# Fitting an antibody to a HEPN domain, side chain by side chain

A phenylalanine sat at the end of a helix on the target, a HEPN domain-containing protein from Alphaproteobacteria. Acidic residues came just before it, and after it a short loop led into a stretch rich in lysine and arginine. This was the site facing the binder, an antibody Fv.

Target sequence: MVAVADEYRLSASLLLRNGRPREPRSRAPFRMVAIHAVELYLNAFLLHSGHAAGQVRGLQHNLAARADLACEFGLSLRKRTREHLHAMARSREFLITRYVPSGTSLSEINRLQATLAEVAQKVSAAI

Starting heavy and light chains: VH: QVQLVESGGGLIQPGGSLRLSCAASGFTFSRYAMSWVRQAPGKGLEWVSVIGGGDHSRYADSVKGRFTISRDNSKNTLYLQMNSLRAEDTAVYYCARYPRRRFLFAYWGQGTLVTVSS VL: QSALTQPPSASGSPGQSVTISCTGTSSIDLGWSDVSWYQQHPGKAPKLMIYEDDDRSSGVPDRFSGSKSGNTASLTVSGLQAEDEADYYCSSKWDKDRFQVFGGGTKLTVL

This is the structural model for those sequences.
């Protein structure tokens, strides 16, 4: 699971570099891939912590529920990261990035980069 | 209000077993992770174990294989089964509620003393 | 050995300020985690004072403050009072092998 998440994270880096500063929609592929990488890292942590695959799948795309459960079992996410994951879940950003053009409800690029970096590092270290 | 009351501590010989209980009230027990934290006399705090609402558990290396954390949500009770006790397990054992979103222990029991001695 | 390093003792006179440090080790970088501080009087359970680096728990006087810079967190007690004499523990939630880690504790003496 972590190896697949790593591939999505590396791809997100490439997609970010290919974005164009004056074209906000050129960042949409980065956003989609980065959010999915975060989900895959959280899934990997939950499975490592002994949660059944059915329970993990039952969370669907709810990043807040995934993060809350991971934190219960020792994934130490900073307050700003937890708040960001909750904000993305409330706004349903995973749907917006797949089916709707860029809008004001999307995360800042730097915030999403920071959240992905933190989750990646901490999940990789804990497994 | 939130209340956690530990019991089951006492004097035991090395190699013996004890079962600690923590009676919880004032909150929806099944919605919280619960933890045991211990403190040897004159020493600092040491995390022992945690159990989530789904019965998923983790242990400190010093107790893995000897201690078992469990819960009974119908009785609002947390348990710690301690087997193969050693002198270094002598401590006050605290029950603590672990919030889902934060890494903090705002609610602690009074503690129960376990003494492992010949 | 504790994963978080605290001085074993600290002291101050009534009315002064004392700062207790908490530094991460190679297994924990406090720049990547939230820090909590607990006060413990003899024979009592620990009491949460500060959480999420700098937020005071309910009922904690504002003369207790937390801060963090890089890999070092600090608890500052200003306007020191006799009742502040206690043991103080920092805590963080990230360690590869442990769900929660505590510092070794600092005994604060009010002179």

Every structure and binding outcome here was computed, and none was measured. Antibody residues are labelled heavy or light and numbered sequentially along each chain.

## 1. Light Lys96His

Light Lys96His left predicted affinity as it was. Lysine in this CDR-L3 position had only grazed the target's Ala125. Histidine rested against neighbouring Ala126, while light Trp94 lost contact with target Lys122. The exchange may have cancelled out, and the starting design stayed.

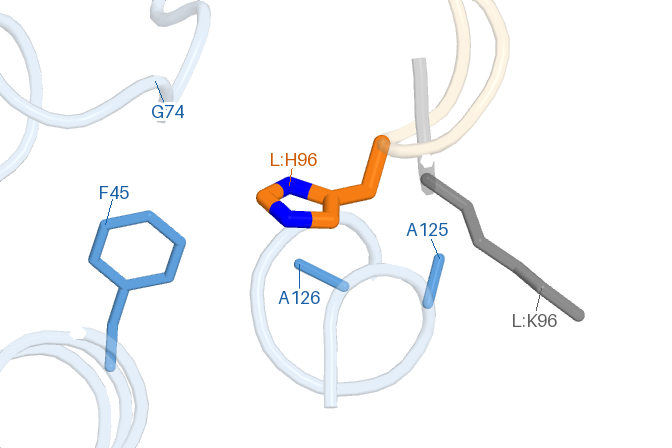
Light Lys96His near target Ala125 and Ala126, with the old side chain gray, the new one orange and target residues blue. Only one of the repeated predictions is pictured each time, with dashes for its possible hydrogen bonds; the text counts only contacts that most of the models share.

## 2. Light Gly31Glu

Carrying light Gly31Glu, the modelled complex appeared less stable than the starting design. This CDR-L1 glycine had brushed the target's Arg78, a plausible partner for an acid, but the mutant could not be placed reliably. Perhaps the loop needed glycine's small size or backbone freedom. Glycine was retained.

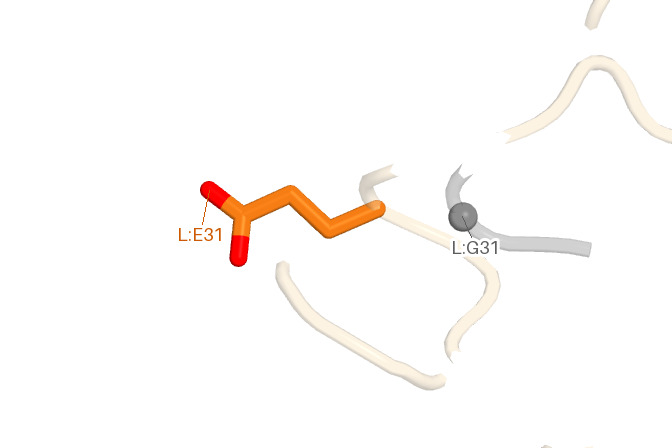
Light Gly31Glu, with no target residue close enough to be drawn.

## 3. Light Ser33Glu

According to the model, light Ser33Glu probably left recognition of the target intact. Serine in CDR-L1 had skimmed the target's Ser76, Arg78 and Lys122, whereas glutamate hydrogen-bonded to Ser76 and formed a salt bridge with Lys122. Light Lys96 also reached target Ala126, but light Trp94 came away from target Lys122. The new bonds brought no clear net gain, and the mutation was set aside.

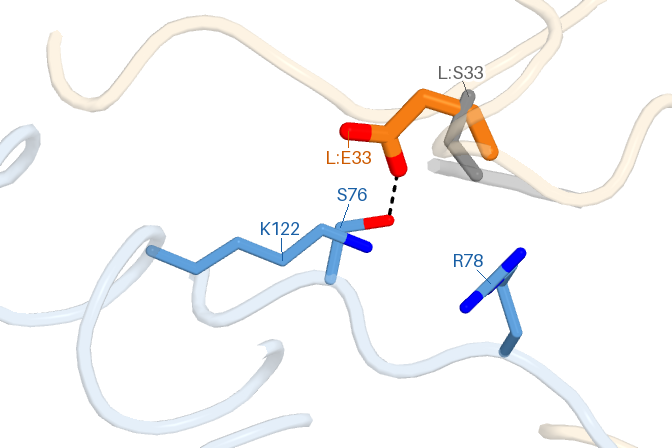
Light Ser33Glu with target Ser76, Arg78 and Lys122.

## 4. Light Trp32Leu

Next to the best design so far, the light Trp32Leu mutant was predicted to bind worse. The CDR-L1 tryptophan had lain across Ala117, Glu118, Gln121 and Lys122 on a target helix, its backbone hydrogen-bonded to that lysine. Leucine gave no dependable pose, probably because it could not cover the same surface as a broad, flat ring. Tryptophan stayed.

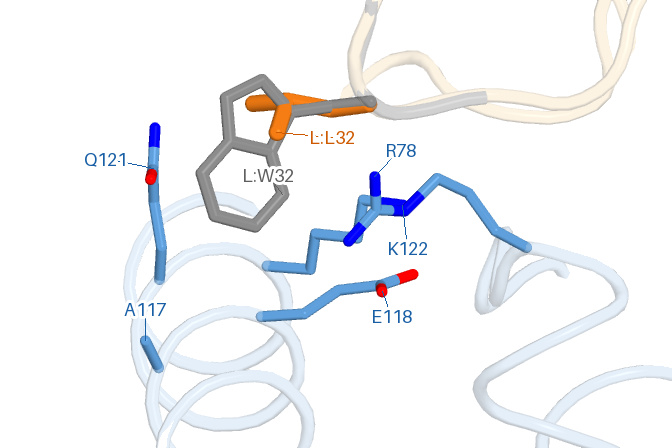
Light Trp32Leu laid onto the earlier design's pose, beside target Ala117, Glu118, Gln121 and Lys122.

## 5. Heavy Arg100Ala

Heavy Arg100Ala seemed to hurt predicted binding and was dropped. From CDR-H3, arginine had leaned on the target's Glu72 and paired with its charge. The mutant's placement was uncertain, but alanine has neither the reach nor the charge for that salt bridge, which likely explained the loss.

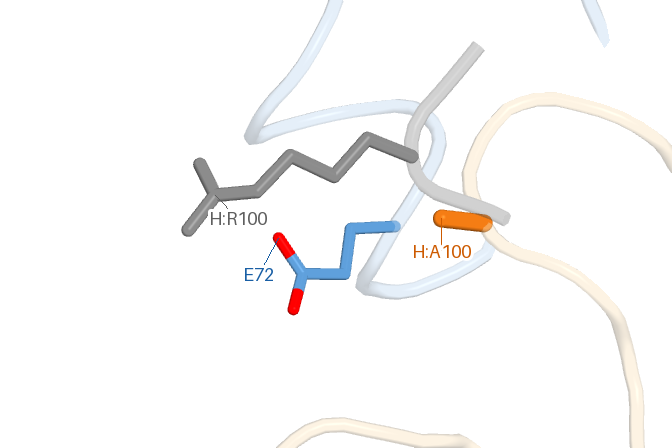
Heavy Arg100Ala with target Glu72.

## 6. Heavy Phe103Arg

Heavy Phe103Arg weakened computed affinity. This CDR-H3 ring had rested on the target loop at Gly74, Leu75 and Ser76, and no clear arrangement emerged with arginine. Burying a charge is costly without an opposite charge to meet it, and those loop residues offered none. That may have been the trouble, and phenylalanine remained.

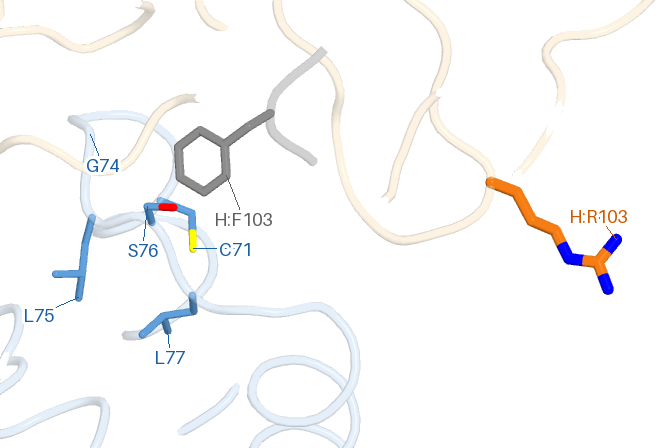
Heavy Phe103Arg laid onto the earlier design's pose, near target Gly74, Leu75 and Ser76.

## 7. Heavy Gly53Leu and light Gln100Ile

With heavy Gly53Leu and light Gln100Ile, the modelled complex appeared more stable, and this became the best design so far. Glycine in CDR-H2 had made no lasting contact, but leucine settled against the target's Glu72 and Phe73, the phenylalanine at the helix end. Light position 100, in CDR-L3, had no consistent target contact before or after.

The pose also shifted. Heavy Arg101 gained packing and a salt bridge with target Glu72, heavy His56 left target Phe73, and light Glu52 lost its bridge to target Lys79. Hydrophobic packing by leucine was a plausible source of the gain, though neither mutation was tested alone.

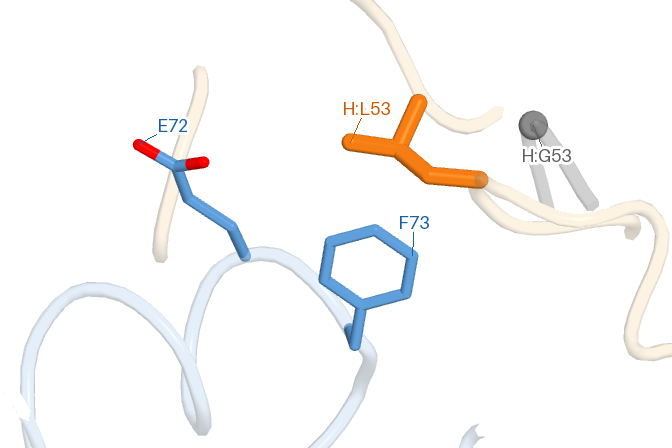
Heavy Gly53Leu with target Glu72 and Phe73, the old binder laid onto the new pose.

## 8. Light Ser33Glu

In this background, the model indicated that light Ser33Glu probably enhanced recognition, and it was carried forward. Serine had only brushed target Arg78. Glutamate again bonded to the target's Ser76 and Lys122, while heavy Leu53 slipped off target Glu72. The same bonds had made no clear difference in mutant 3, so their value apparently depended on the surrounding design, perhaps on its shifted pose.

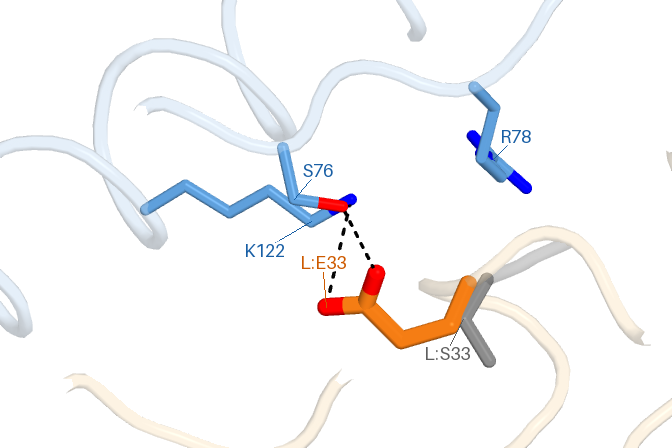
Light Ser33Glu beside target Ser76, Arg78 and Lys122.

## 9. Light Asp34Ser and light Asp55Thr

Against the best design so far, the mutant with light Asp34Ser and Asp55Thr was predicted to bind far worse. Light Asp34, in CDR-L1, had touched the target's Arg78, hydrogen-bonded to the Lys79 backbone and paired with Arg82. Light Asp55, in CDR-L2, had formed a salt bridge with target Lys79. No trustworthy pose remained, plausibly because neutral side chains left this basic patch short of partners. The blame could not be divided, and both mutations were discarded.

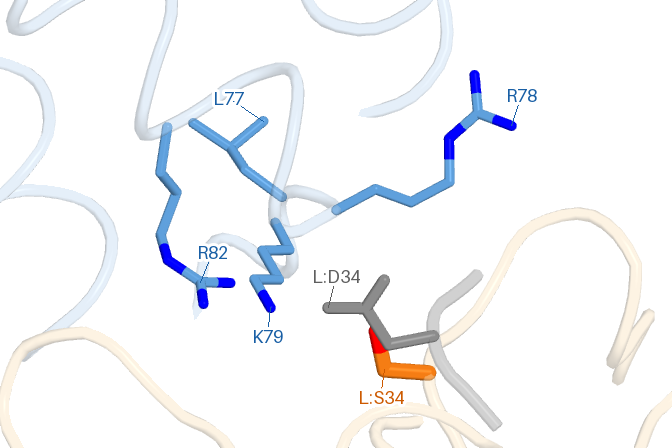
Light Asp34Ser with target Arg78, Lys79 and Arg82.

## 10. Heavy Phe103Ser and light Glu52Asn

Heavy Phe103Ser with light Glu52Asn seemed to hurt predicted binding badly, and neither was kept. Serine removed the ring covering the target's Gly74 to Ser76. Asparagine neutralized a CDR-L2 acid that had lain against target Lys79 and paired with Arg82. The mutant's contacts could not be resolved, and either loss, or both, could have been responsible.

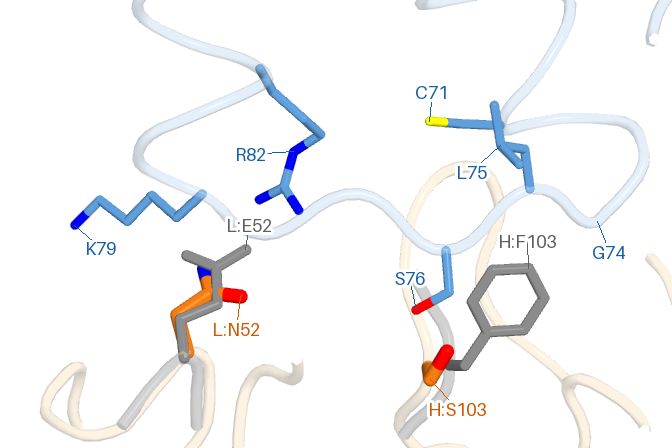
Heavy Phe103Ser and light Glu52Asn with target Gly74, Leu75, Ser76, Lys79 and Arg82.

## 11. Heavy Arg101Gly

Heavy Arg101Gly left expected affinity about the same and was not adopted. The CDR-H3 arginine had contacted the target's Asp68, Cys71 and Glu72, forming salt bridges with both acids. Glycine scarcely reached the latter two residues. Heavy Leu53 regained target Glu72 and heavy His56 met target Ser49, which may have compensated. Salt bridges can also be worth little once the cost of shedding water is paid.

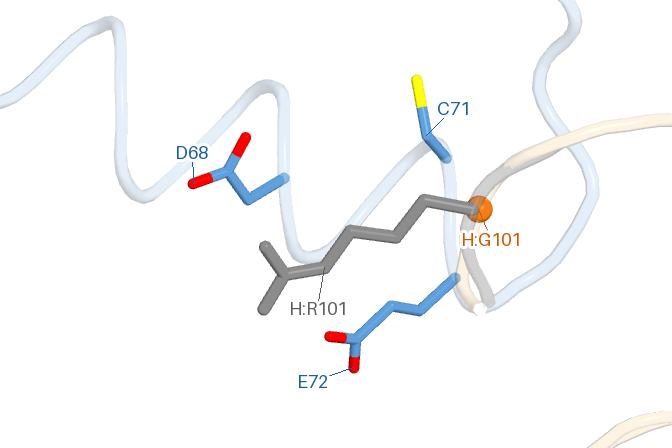
Heavy Arg101Gly with target Asp68, Cys71 and Glu72.

## 12. Light Asp34Thr and light Lys96Ser

Carrying light Asp34Thr and Lys96Ser, the computed complex appeared far less stable than the best design so far. It had no well-defined pose, and the pair was dropped. Light Lys96 had made no steady contact, whereas light Asp34 had engaged the target's Arg78, Lys79 and Arg82. Together with mutant 9, this cast suspicion on losing the aspartate, although it was never changed alone.

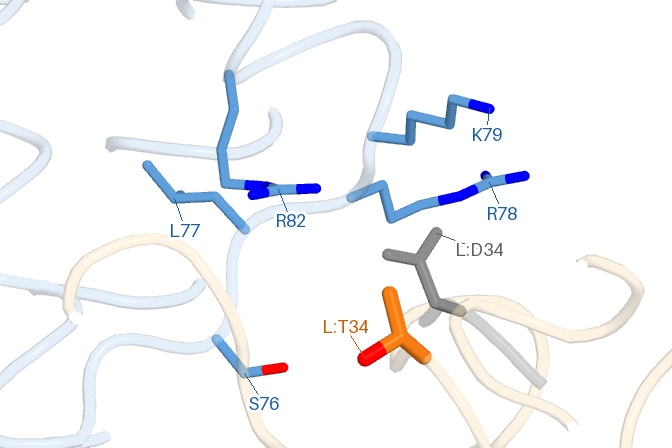
Light Asp34Thr near target Arg78, Lys79 and Arg82.

## 13. Heavy Gly52Tyr

Per the model, heavy Gly52Tyr probably enhanced recognition, and it joined the best design so far. Where the CDR-H2 glycine had had no regular partner, tyrosine lay against the target's Phe73 and Gly74. Next door, heavy Leu53 recovered its contact with target Glu72. The ring likely filled unused space at the helix end.

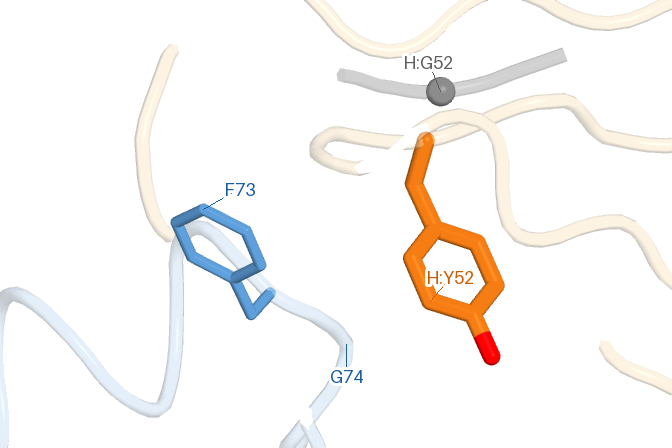
Heavy Gly52Tyr with target Phe73 and Gly74.

## 14. Light Glu33Pro

Compared with the best design so far, the light Glu33Pro mutant was predicted to bind far worse. Glutamate had paired with target Lys122, and with proline the antibody found no convincing placement. Serine had managed here without that bridge, so proline's rigid backbone may also have distorted CDR-L1 between light Trp32 and Asp34. Glutamate stayed.

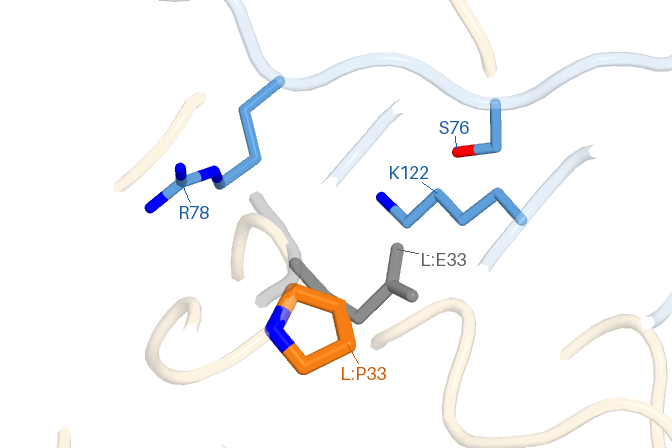
Light Glu33Pro laid onto the earlier design's pose, with target Ser76, Arg78 and Lys122.

## 15. Light Lys93Tyr and light Lys96His

Light Lys93Tyr with Lys96His, both in CDR-L3, seemed to hurt modelled binding, and neither was retained. Tyrosine kept lysine's contact with target Ser76 and added a hydrogen bond to the Gly74 backbone. Histidine grazed target Ala125, where lysine had had no steady partner. Light Asp95 gained contact with target Lys122, and heavy Arg102 lost contact with target Arg82. These contacts did not readily explain the decline. Histidine's neutral result in mutant 1 pointed toward the tyrosine, but came from a different background.

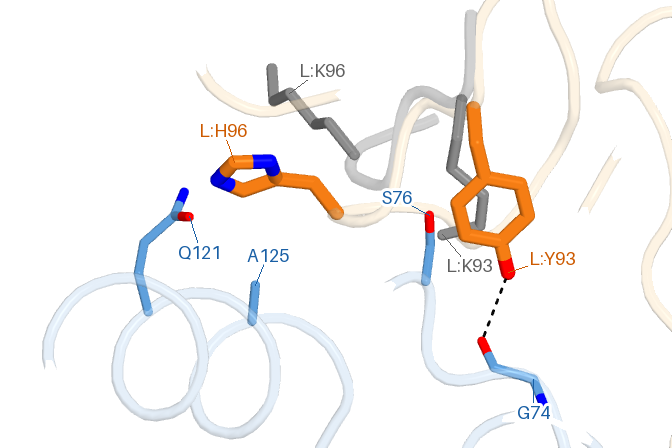
Light Lys93Tyr and Lys96His with target Gly74, Ser76, Gln121 and Ala125.

## What this target wants from a binder

The best design overall was mutant 13: VH: QVQLVESGGGLIQPGGSLRLSCAASGFTFSRYAMSWVRQAPGKGLEWVSVIYLGDHSRYADSVKGRFTISRDNSKNTLYLQMNSLRAEDTAVYYCARYPRRRFLFAYWGQGTLVTVSS VL: QSALTQPPSASGSPGQSVTISCTGTSSIDLGWEDVSWYQQHPGKAPKLMIYEDDDRSSGVPDRFSGSKSGNTASLTVSGLQAEDEADYYCSSKWDKDRFIVFGGGTKLTVL

It carried heavy Gly52Tyr and Gly53Leu with light Ser33Glu and Gln100Ile. Its predicted binding was far better than the starting design's, and its interface was modelled with moderate confidence.

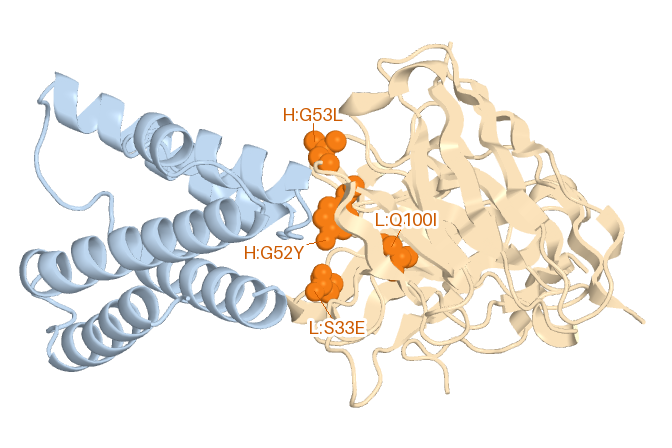
The whole final complex, with the target pale blue, the binder pale orange and side chains that differ from the start as orange spheres.

The predictions favored bulky, uncharged side chains around the target's Phe73 and the following loop: tyrosine at heavy 52, phenylalanine at heavy 103 and, less certainly, leucine at heavy 53. They also favored a broad tryptophan at light 32, against the target helix bearing Gln121.

Elsewhere they favored complementary charge. Acids at light 34, 52 and 55 faced the target's Lys79 and Arg82, though the evidence for them came from paired mutations. Glutamate at light 33 met target Lys122 and helped in the later background. Near target Glu72, arginine mattered at heavy 100 but was dispensable at heavy 101.

The changes to avoid, on these predictions, were neutralizing the light chain's acidic cluster, giving up the rings at light 32 or heavy 103, and placing glutamate at light 31 or proline at light 33.